The starting design is a minibinder that lays two helices against its target, an XRE family transcriptional regulator from the Microgenomates group. Every structure and outcome described here comes from computation, not experiment.

Target sequence: MPFFSDNIANYITGPLTNLENPDKVKAFYIKLAALAKQLGHEPFWAFLSGTDPIKNPKVSAQEVYRRDTEQIAKSDLMIAYVGENSIGTGEEIEYAKSINLPVIIMYEKGDVVSRMLKGNPAVKKEIIFETEDDAVNQLTDYLSSLRHPQ

Starting design: MKMSEKKRERLIQQYKDLKEFLLEFTELKKNTKDKEDRKDYSEVVKDILELMIFILIELIESQ

Structure prediction before any mutation:
Amino acid sequence: MPFFSDNIANYITGPLTNLENPDKVKAFYIKLAALAKQLGHEPFWAFLSGTDPIKNPKVSAQEVYRRDTEQIAKSDLMIAYVGENSIGTGEEIEYAKSINLPVIIMYEKGDVVSRMLKGNPAVKKEIIFETEDDAVNQLTDYLSSLRHPQ
Amino acid sequence: MKMSEKKRERLIQQYKDLKEFLLEFTELKKNTKDKEDRKDYSEVVKDILELMIFILIELIESQ
Repeated sequence: MPFFSDNIANYITGPLTNLENPDKVKAFYIKLAALAKQLGHEPFWAFLSGTDPIKNPKVSAQEVYRRDTEQIAKSDLMIAYVGENSIGTGEEIEYAKSINLPVIIMYEKGDVVSRMLKGNPAVKKEIIFETEDDAVNQLTDYLSSLRHPQ
Repeated sequence: MKMSEKKRERLIQQYKDLKEFLLEFTELKKNTKDKEDRKDYSEVVKDILELMIFILIELIESQ
């Protein structure tokens, strides 16, 4: 009964602006959140935090920062797509380091990812994937290997 | 286990956001001619609906 046995909070994040294929990237984040929920985790997804400037134009930059860092601080794990560059994602990973939050980074095979990011000590796992199905399989293996909180 | 008011408000907001995405991806699926993209959008719609159901169950069970 995975839906009733685990409260491991996953903060799912990645680039949200200036994307080549924003609908496909959002679909990928939704797929990751659905997977986390199916495995009994509690997903929080940055793209649904009310920071979309079109949907939430009244939310100040200060409030966005506060909401996102508060949610990160309440999480047990960060899952970060880093296949496209994002200053914001890099800032979130560094914040995760400052609070000893483990980070999984995910990117496509062949992508060039900054060594500053890959060398960040918060990064505990790199998932390099060829397809979204491959990404899901590798993330499933990792999330399933985590011990339940005791 | 009782749900805090803050968590309830967060779940409600997530449900509203997912509903907006549901409408967006349903429209994309309807308007897309590419067979591969239509399949991808159908899968996303399914994932969104599943997440919305999970949220509703949590909200109902917390009453």

The binder's Leu18, Phe21, Ile48 and Leu51 cover a largely hydrophobic patch that includes the target's Ile30, Trp45 and Leu48. Salt bridges ring this patch, among them binder Arg10 to target Glu42 and binder Glu58 to target Lys37. Each design below makes replacements in the parent sequence, the best binder so far, and is compared with it.

## Design 1: positions 6 and 25

With glutamine in place of Lys6 and methionine in place of Phe25, both in the first helix, the binder is less likely to bind, by the model. Gln6 gives up the salt bridge to target Glu70. Met25 still touches target Asp23 but misses Ala27, and binder Phe21 slips off target Phe47 and Leu48. A flexible chain may fill this spot less well than a ring. The parent sequence stays.

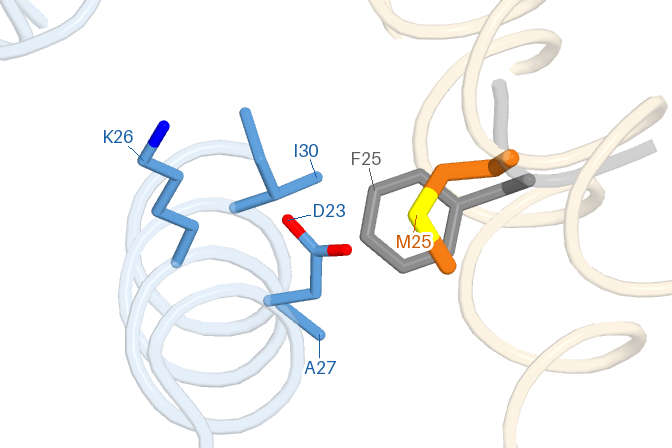
Methionine in place of Phe25 near target Asp23 and Ala27, with the old side chain gray, the new one orange and target residues blue. Each close-up shows one of several predicted models, with close polar atoms joined by dashes; the text follows the consensus of the predictions, so the two can differ.

## Design 2: positions 7, 37, 48 and 50

Arginine in place of Lys7, valine in place of Asp37, threonine in place of Ile48 and lysine in place of Glu50 leave the predicted chance of binding about the same. Arg7 pairs with target Glu42 and hydrogen-bonds to the backbone of Ser5. On the second helix, Val37 forfeits the salt bridge to target Lys24, and Thr48 only grazes target Ile30. Gains and losses may cancel, and none is kept.

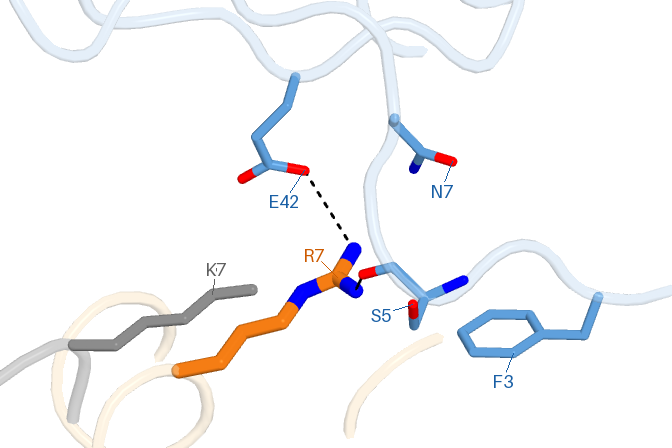
Arginine in place of Lys7, with target Ser5 and Glu42.

## Design 3: positions 6, 14, 17 and 51

This design has serine in place of Lys6, isoleucine in place of Gln14, asparagine in place of Asp17 and methionine in place of Leu51. The model finds it far less likely to bind and cannot place it reliably. In the parent sequence, Gln14 and Leu51 meet target Trp45 from opposite helices. Disturbing both is a plausible cause, though unproven, and the design is dropped.

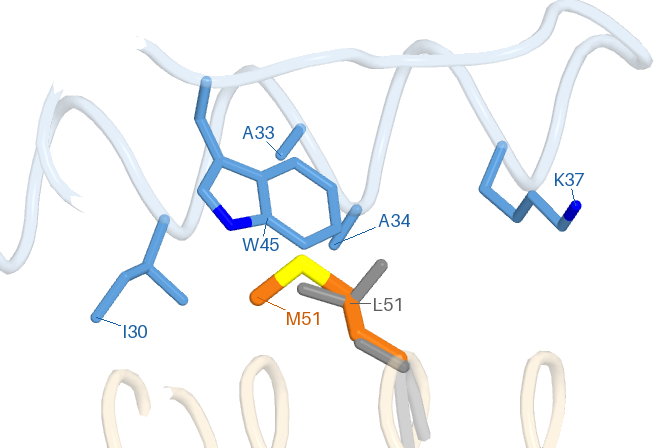
Methionine in place of Leu51, laid onto the parent's pose near target Ala33, Ala34, Lys37 and Trp45.

## Design 4: positions 7, 18, 21 and 43

Histidine in place of Lys7, tyrosine in place of Leu18, aspartate in place of Phe21 and tyrosine in place of Glu43 make binding less likely, by the model. Asp21 reaches target Lys55 but puts a charge against hydrophobic Ile30, where shedding water is probably costly. Tyr18 loses target Trp45, and Tyr43 cannot keep the salt bridge to target Lys31. The parent sequence stands.

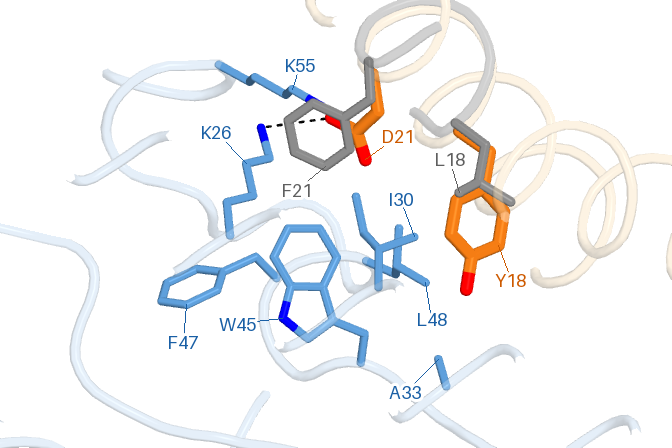
Aspartate in place of Phe21 and tyrosine in place of Leu18, with target Ile30, Trp45, Leu48 and Lys55.

## Design 5: positions 28 and 50

The model rates a design with phenylalanine in place of Leu28 and alanine in place of Glu50 less likely to bind. The ring, on the first helix, finds only target Asp23, as leucine does. Alanine, on the second, is too short to reach target Gln38, which may account for the decline. Neither is retained.

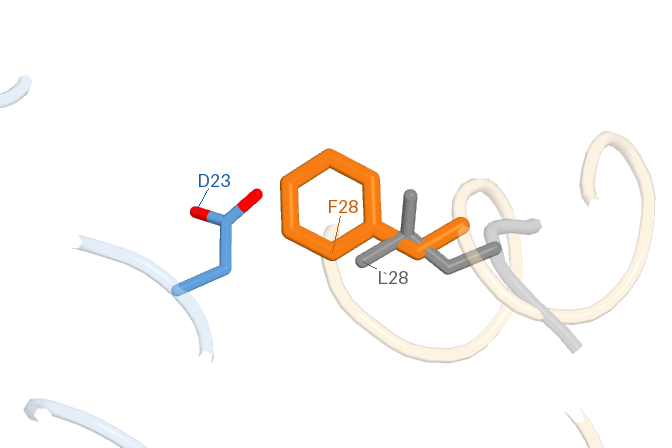
Phenylalanine in place of Leu28, beside target Asp23.

## Design 6: positions 6, 21, 37 and 54

Here the binder carries arginine in place of Lys6, arginine in place of Phe21, tryptophan in place of Asp37 and lysine in place of Phe54. It is far less likely to bind, by the model, and no dependable pose emerges. In the parent's arrangement, Arg21 would bring charge to the hydrophobic patch and Lys54 would face target Lys37. Either could be unfavorable, and the design is discarded.

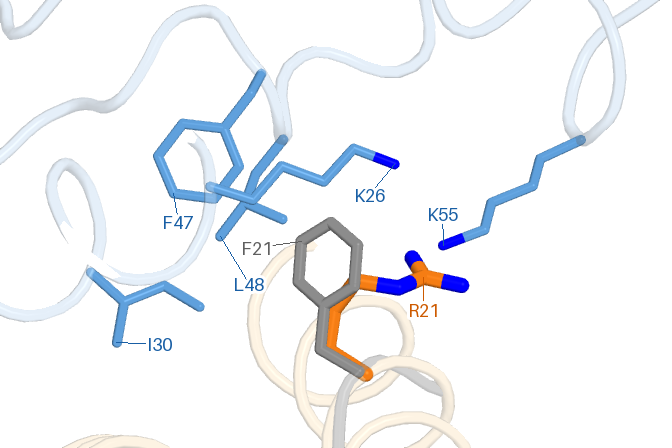
Arginine in place of Phe21, laid onto the parent's pose near target Ile30, Phe47, Leu48 and Lys55.

## Design 7: positions 47, 50, 51 and 58

The second helix takes methionine in place of Asp47, lysine in place of Glu50, isoleucine in place of Leu51 and aspartate in place of Glu58. Predicted binding becomes far less likely. Met47 adds contact with target Lys31 and Asp58 keeps its salt bridge, but Lys50 hardly reaches target Gln38, and Ile51 loses target Ala33 and Trp45. Isoleucine branches closer to the backbone than leucine and probably fills this site poorly. The parent sequence remains.

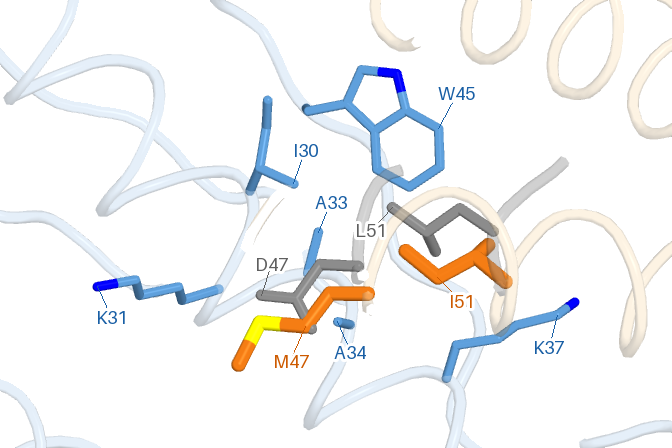
Isoleucine in place of Leu51 and methionine in place of Asp47, with target Lys31, Ala33, Ala34 and Trp45.

## Design 8: positions 7, 18, 41 and 50

Given glutamate in place of Lys7, lysine in place of Leu18, phenylalanine in place of Tyr41 and aspartate in place of Glu50, the binder is far less likely to bind, by the model. Its position is uncertain, so explanations are tentative. Lys18 would put a charge where leucine covers target Trp45 and Leu48, and Glu7 might repel target Glu42. Nothing is carried forward.

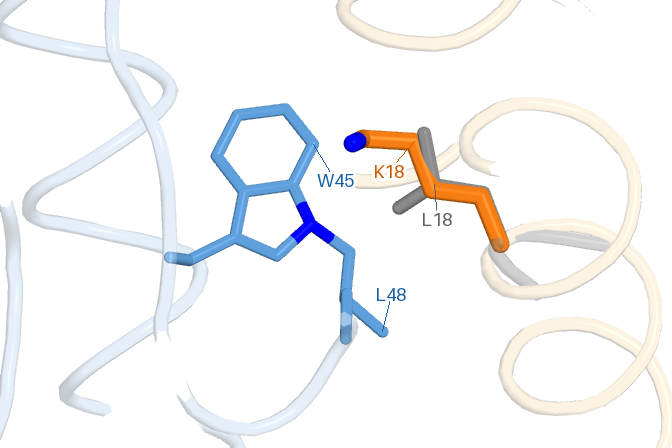
Lysine in place of Leu18, laid onto the parent's pose beside target Trp45 and Leu48.

## Design 9: positions 24 and 40

Histidine in place of Glu24 and tyrosine in place of Asp40 make the binder more likely to bind, by the model. On the first helix, His24 trades a salt bridge with target Lys55 for a hydrogen bond to target Asp23. On the second, Asp40 has no stable partner, whereas Tyr40 rests against target Ala27 and Glu132 and hydrogen-bonds to the latter. The wider footprint probably helps, although the replacements are not tested separately. This becomes the parent sequence.

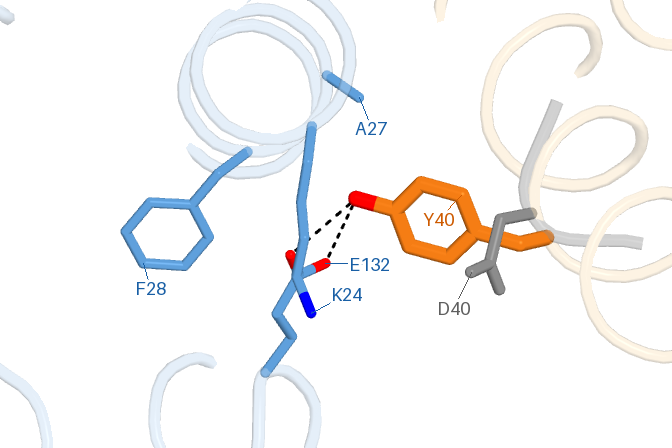
Tyrosine in place of Asp40, with target Lys24, Ala27, Phe28 and Glu132.

## Design 10: positions 1 and 44

Binding is more likely, by the model, with glutamine in place of Met1 and threonine in place of Val44. Position 1, at the loose end of the chain, makes no lasting contact either way. Thr44, similar in shape to valine, touches target Ile30 as well as Ala27. Nearby, binder Tyr40 gains a hydrogen bond to the backbone of target Lys24, and binder Tyr41 settles against target Asp23, suggesting a better seated second helix. Both replacements join the parent sequence.

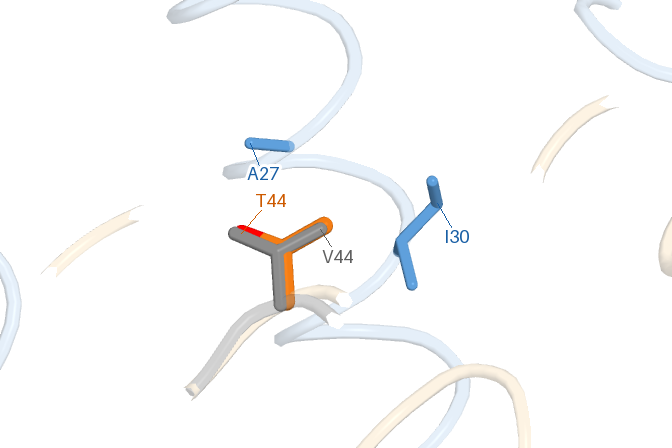
Threonine in place of Val44, with target Ala27 and Ile30.

## Design 11: positions 37 and 54

With asparagine in place of Asp37 and glutamine in place of Phe54, the binder is about as likely to bind as before, by the model. Asp37 has no steady partner in this parent, nor does asparagine find one. Gln54 lies along target Lys37 as the ring does, so this second-helix contact seems not to need an aromatic. The parent sequence is unchanged.

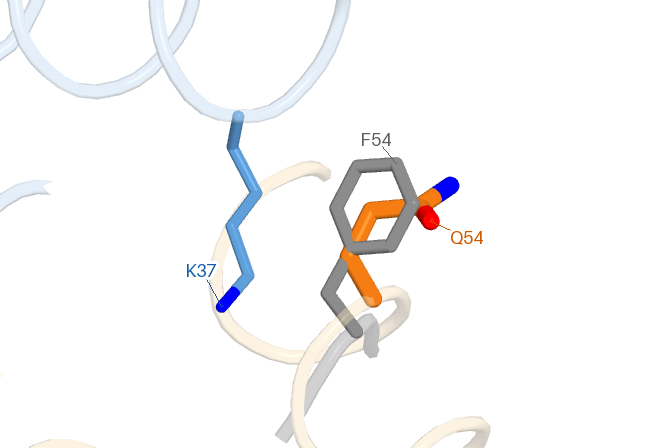
Glutamine in place of Phe54, beside target Lys37.

## Design 12: positions 10 and 21

Methionine in place of Arg10 and alanine in place of Phe21 make little difference to the modelled likelihood of binding. Met10 keeps target Phe44 but loses the salt bridge to Glu42, and Ala21 retains only target Leu48. These losses do not explain the level result, which suggests that neither original side chain is essential here. The replacements are not adopted.

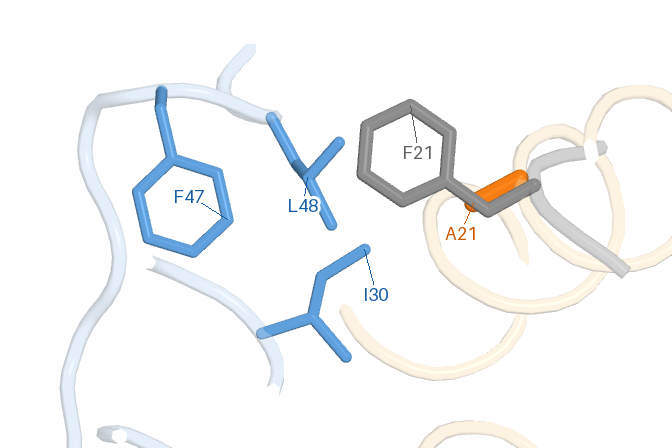
Alanine in place of Phe21, with target Ile30, Phe47 and Leu48.

## Design 13: positions 10, 37, 40 and 51

This design puts tyrosine in place of Arg10, tryptophan in place of Asp37, tryptophan in place of Tyr40 and phenylalanine in place of Leu51. By the model, it is far less likely to bind. Trp40 loses the backbone hydrogen bond to target Lys24. Phe51 extends to target Pro43, but the whole binder shifts, and its Leu18 and Phe25 leave target Leu48 and Ile30, respectively. The added bulk may pry the surfaces apart, and the design is set aside.

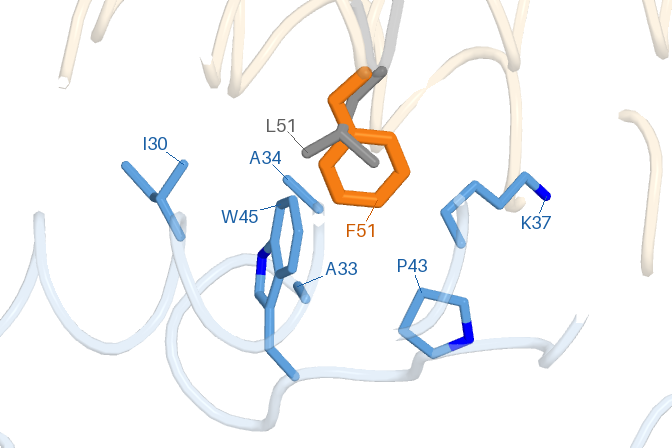
Phenylalanine in place of Leu51, with target Ala33, Ala34, Lys37, Pro43 and Trp45.

## Design 14: positions 17 and 20

The predicted chance of binding holds steady with asparagine in place of Asp17 and aspartate in place of Glu20. Both first-helix positions lose salt bridges to target Lys55, but Asn17 hydrogen-bonds to the backbone of target Phe47 and Leu48. The exchange appears even, and the parent sequence stays.

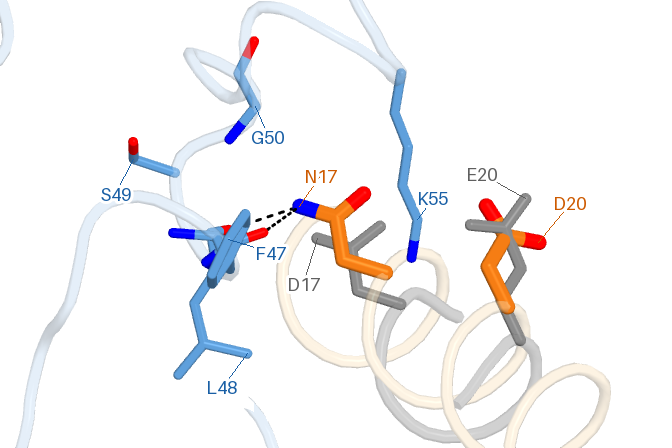
Asparagine in place of Asp17 and aspartate in place of Glu20, with target Phe47, Leu48 and Lys55.

## Design 15: positions 20, 25, 50 and 54

A design with aspartate in place of Glu20, tyrosine in place of Phe25, isoleucine in place of Glu50 and leucine in place of Phe54 is more likely to bind, by the model. Tyr25 preserves the ring's packing while its hydroxyl adds hydrogen bonding to the backbone of target Asp23 and Ala27. Ile50 gives up a hydrogen bond to target Gln38 but still lies against it, now joined by Leu54. Asp20 falls short of pairing with target Lys55. Credit cannot be divided, and all four enter the parent sequence.

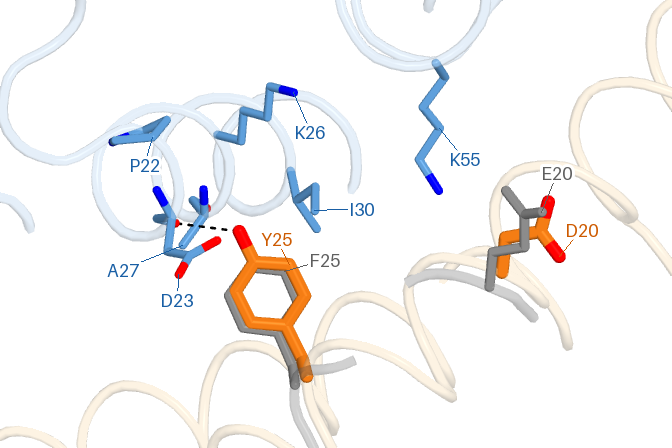
Tyrosine in place of Phe25 and aspartate in place of Glu20, with target Asp23, Ala27, Ile30 and Lys55.

## Design 16: positions 14, 21, 40 and 41

Tyrosine in place of Gln14, tryptophan in place of Phe21, aspartate in place of Tyr40 and histidine in place of Tyr41 leave the binder less likely to bind, by the model. Tyr14 loses target Trp45 and the hydrogen bond to the backbone of Pro43, while Trp21 leaves target Ile30 and Leu48. Asp40 and His41 hold no steady contacts, which probably loosens the second helix. The parent sequence is kept.

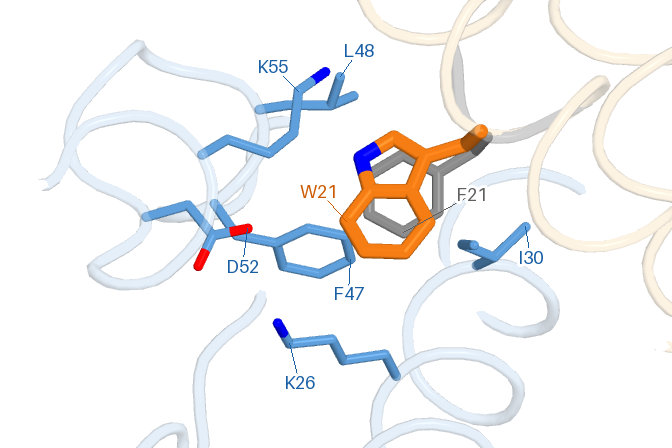
Tryptophan in place of Phe21, with target Lys26, Ile30, Phe47, Leu48 and Lys55.

## Design 17: positions 14 and 44

With isoleucine in place of Gln14 and tryptophan in place of Thr44, the model finds binding far less likely and settles on no trustworthy pose. Isoleucine cannot make glutamine's hydrogen bond to the backbone of target Pro43, and tryptophan probably crowds target Ala27. Neither is kept.

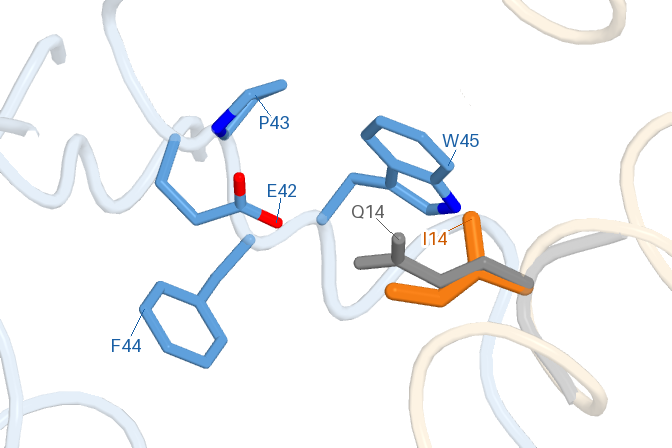
Isoleucine in place of Gln14, laid onto the parent's pose near target Pro43, Phe44 and Trp45.

## What the target asks of a binder

The best overall is design 15, which also carries the replacements of designs 9 and 10. By the model, it is far more likely to bind than the starting design, and its interface is predicted with confidence.

Final sequence: QKMSEKKRERLIQQYKDLKDFLLHYTELKKNTKDKEDRKYYSETVKDILILMILILIELIESQ

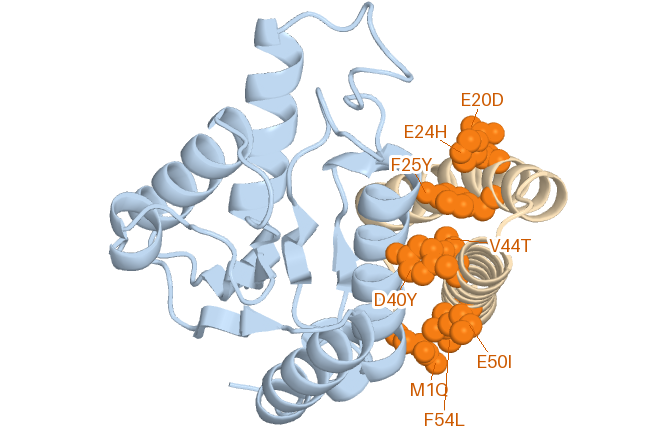
The final complex, with the target pale blue, the binder pale orange and side chains that differ from the start as orange spheres.

The predictions favor a center formed by binder Leu18, Leu51 and Gln14 around target Trp45. Every design that replaces one of these fares worse, though always with other replacements present. Around target Asp23, Lys24 and Ala27, they favor rings that both pack and hydrogen-bond, namely binder Tyr25 and Tyr40, supported by His24 and Tyr41, with a compact threonine at position 44. Aliphatic side chains at binder positions 50 and 54 suit target Gln38 and Lys37.

Peripheral salt bridges, such as those to target Lys55, appear negotiable, and binder position 21 tolerates alanine in the one design that has it. The predictions argue against charge at positions 18 and 21, great bulk at position 44, and any change of shape at Leu51.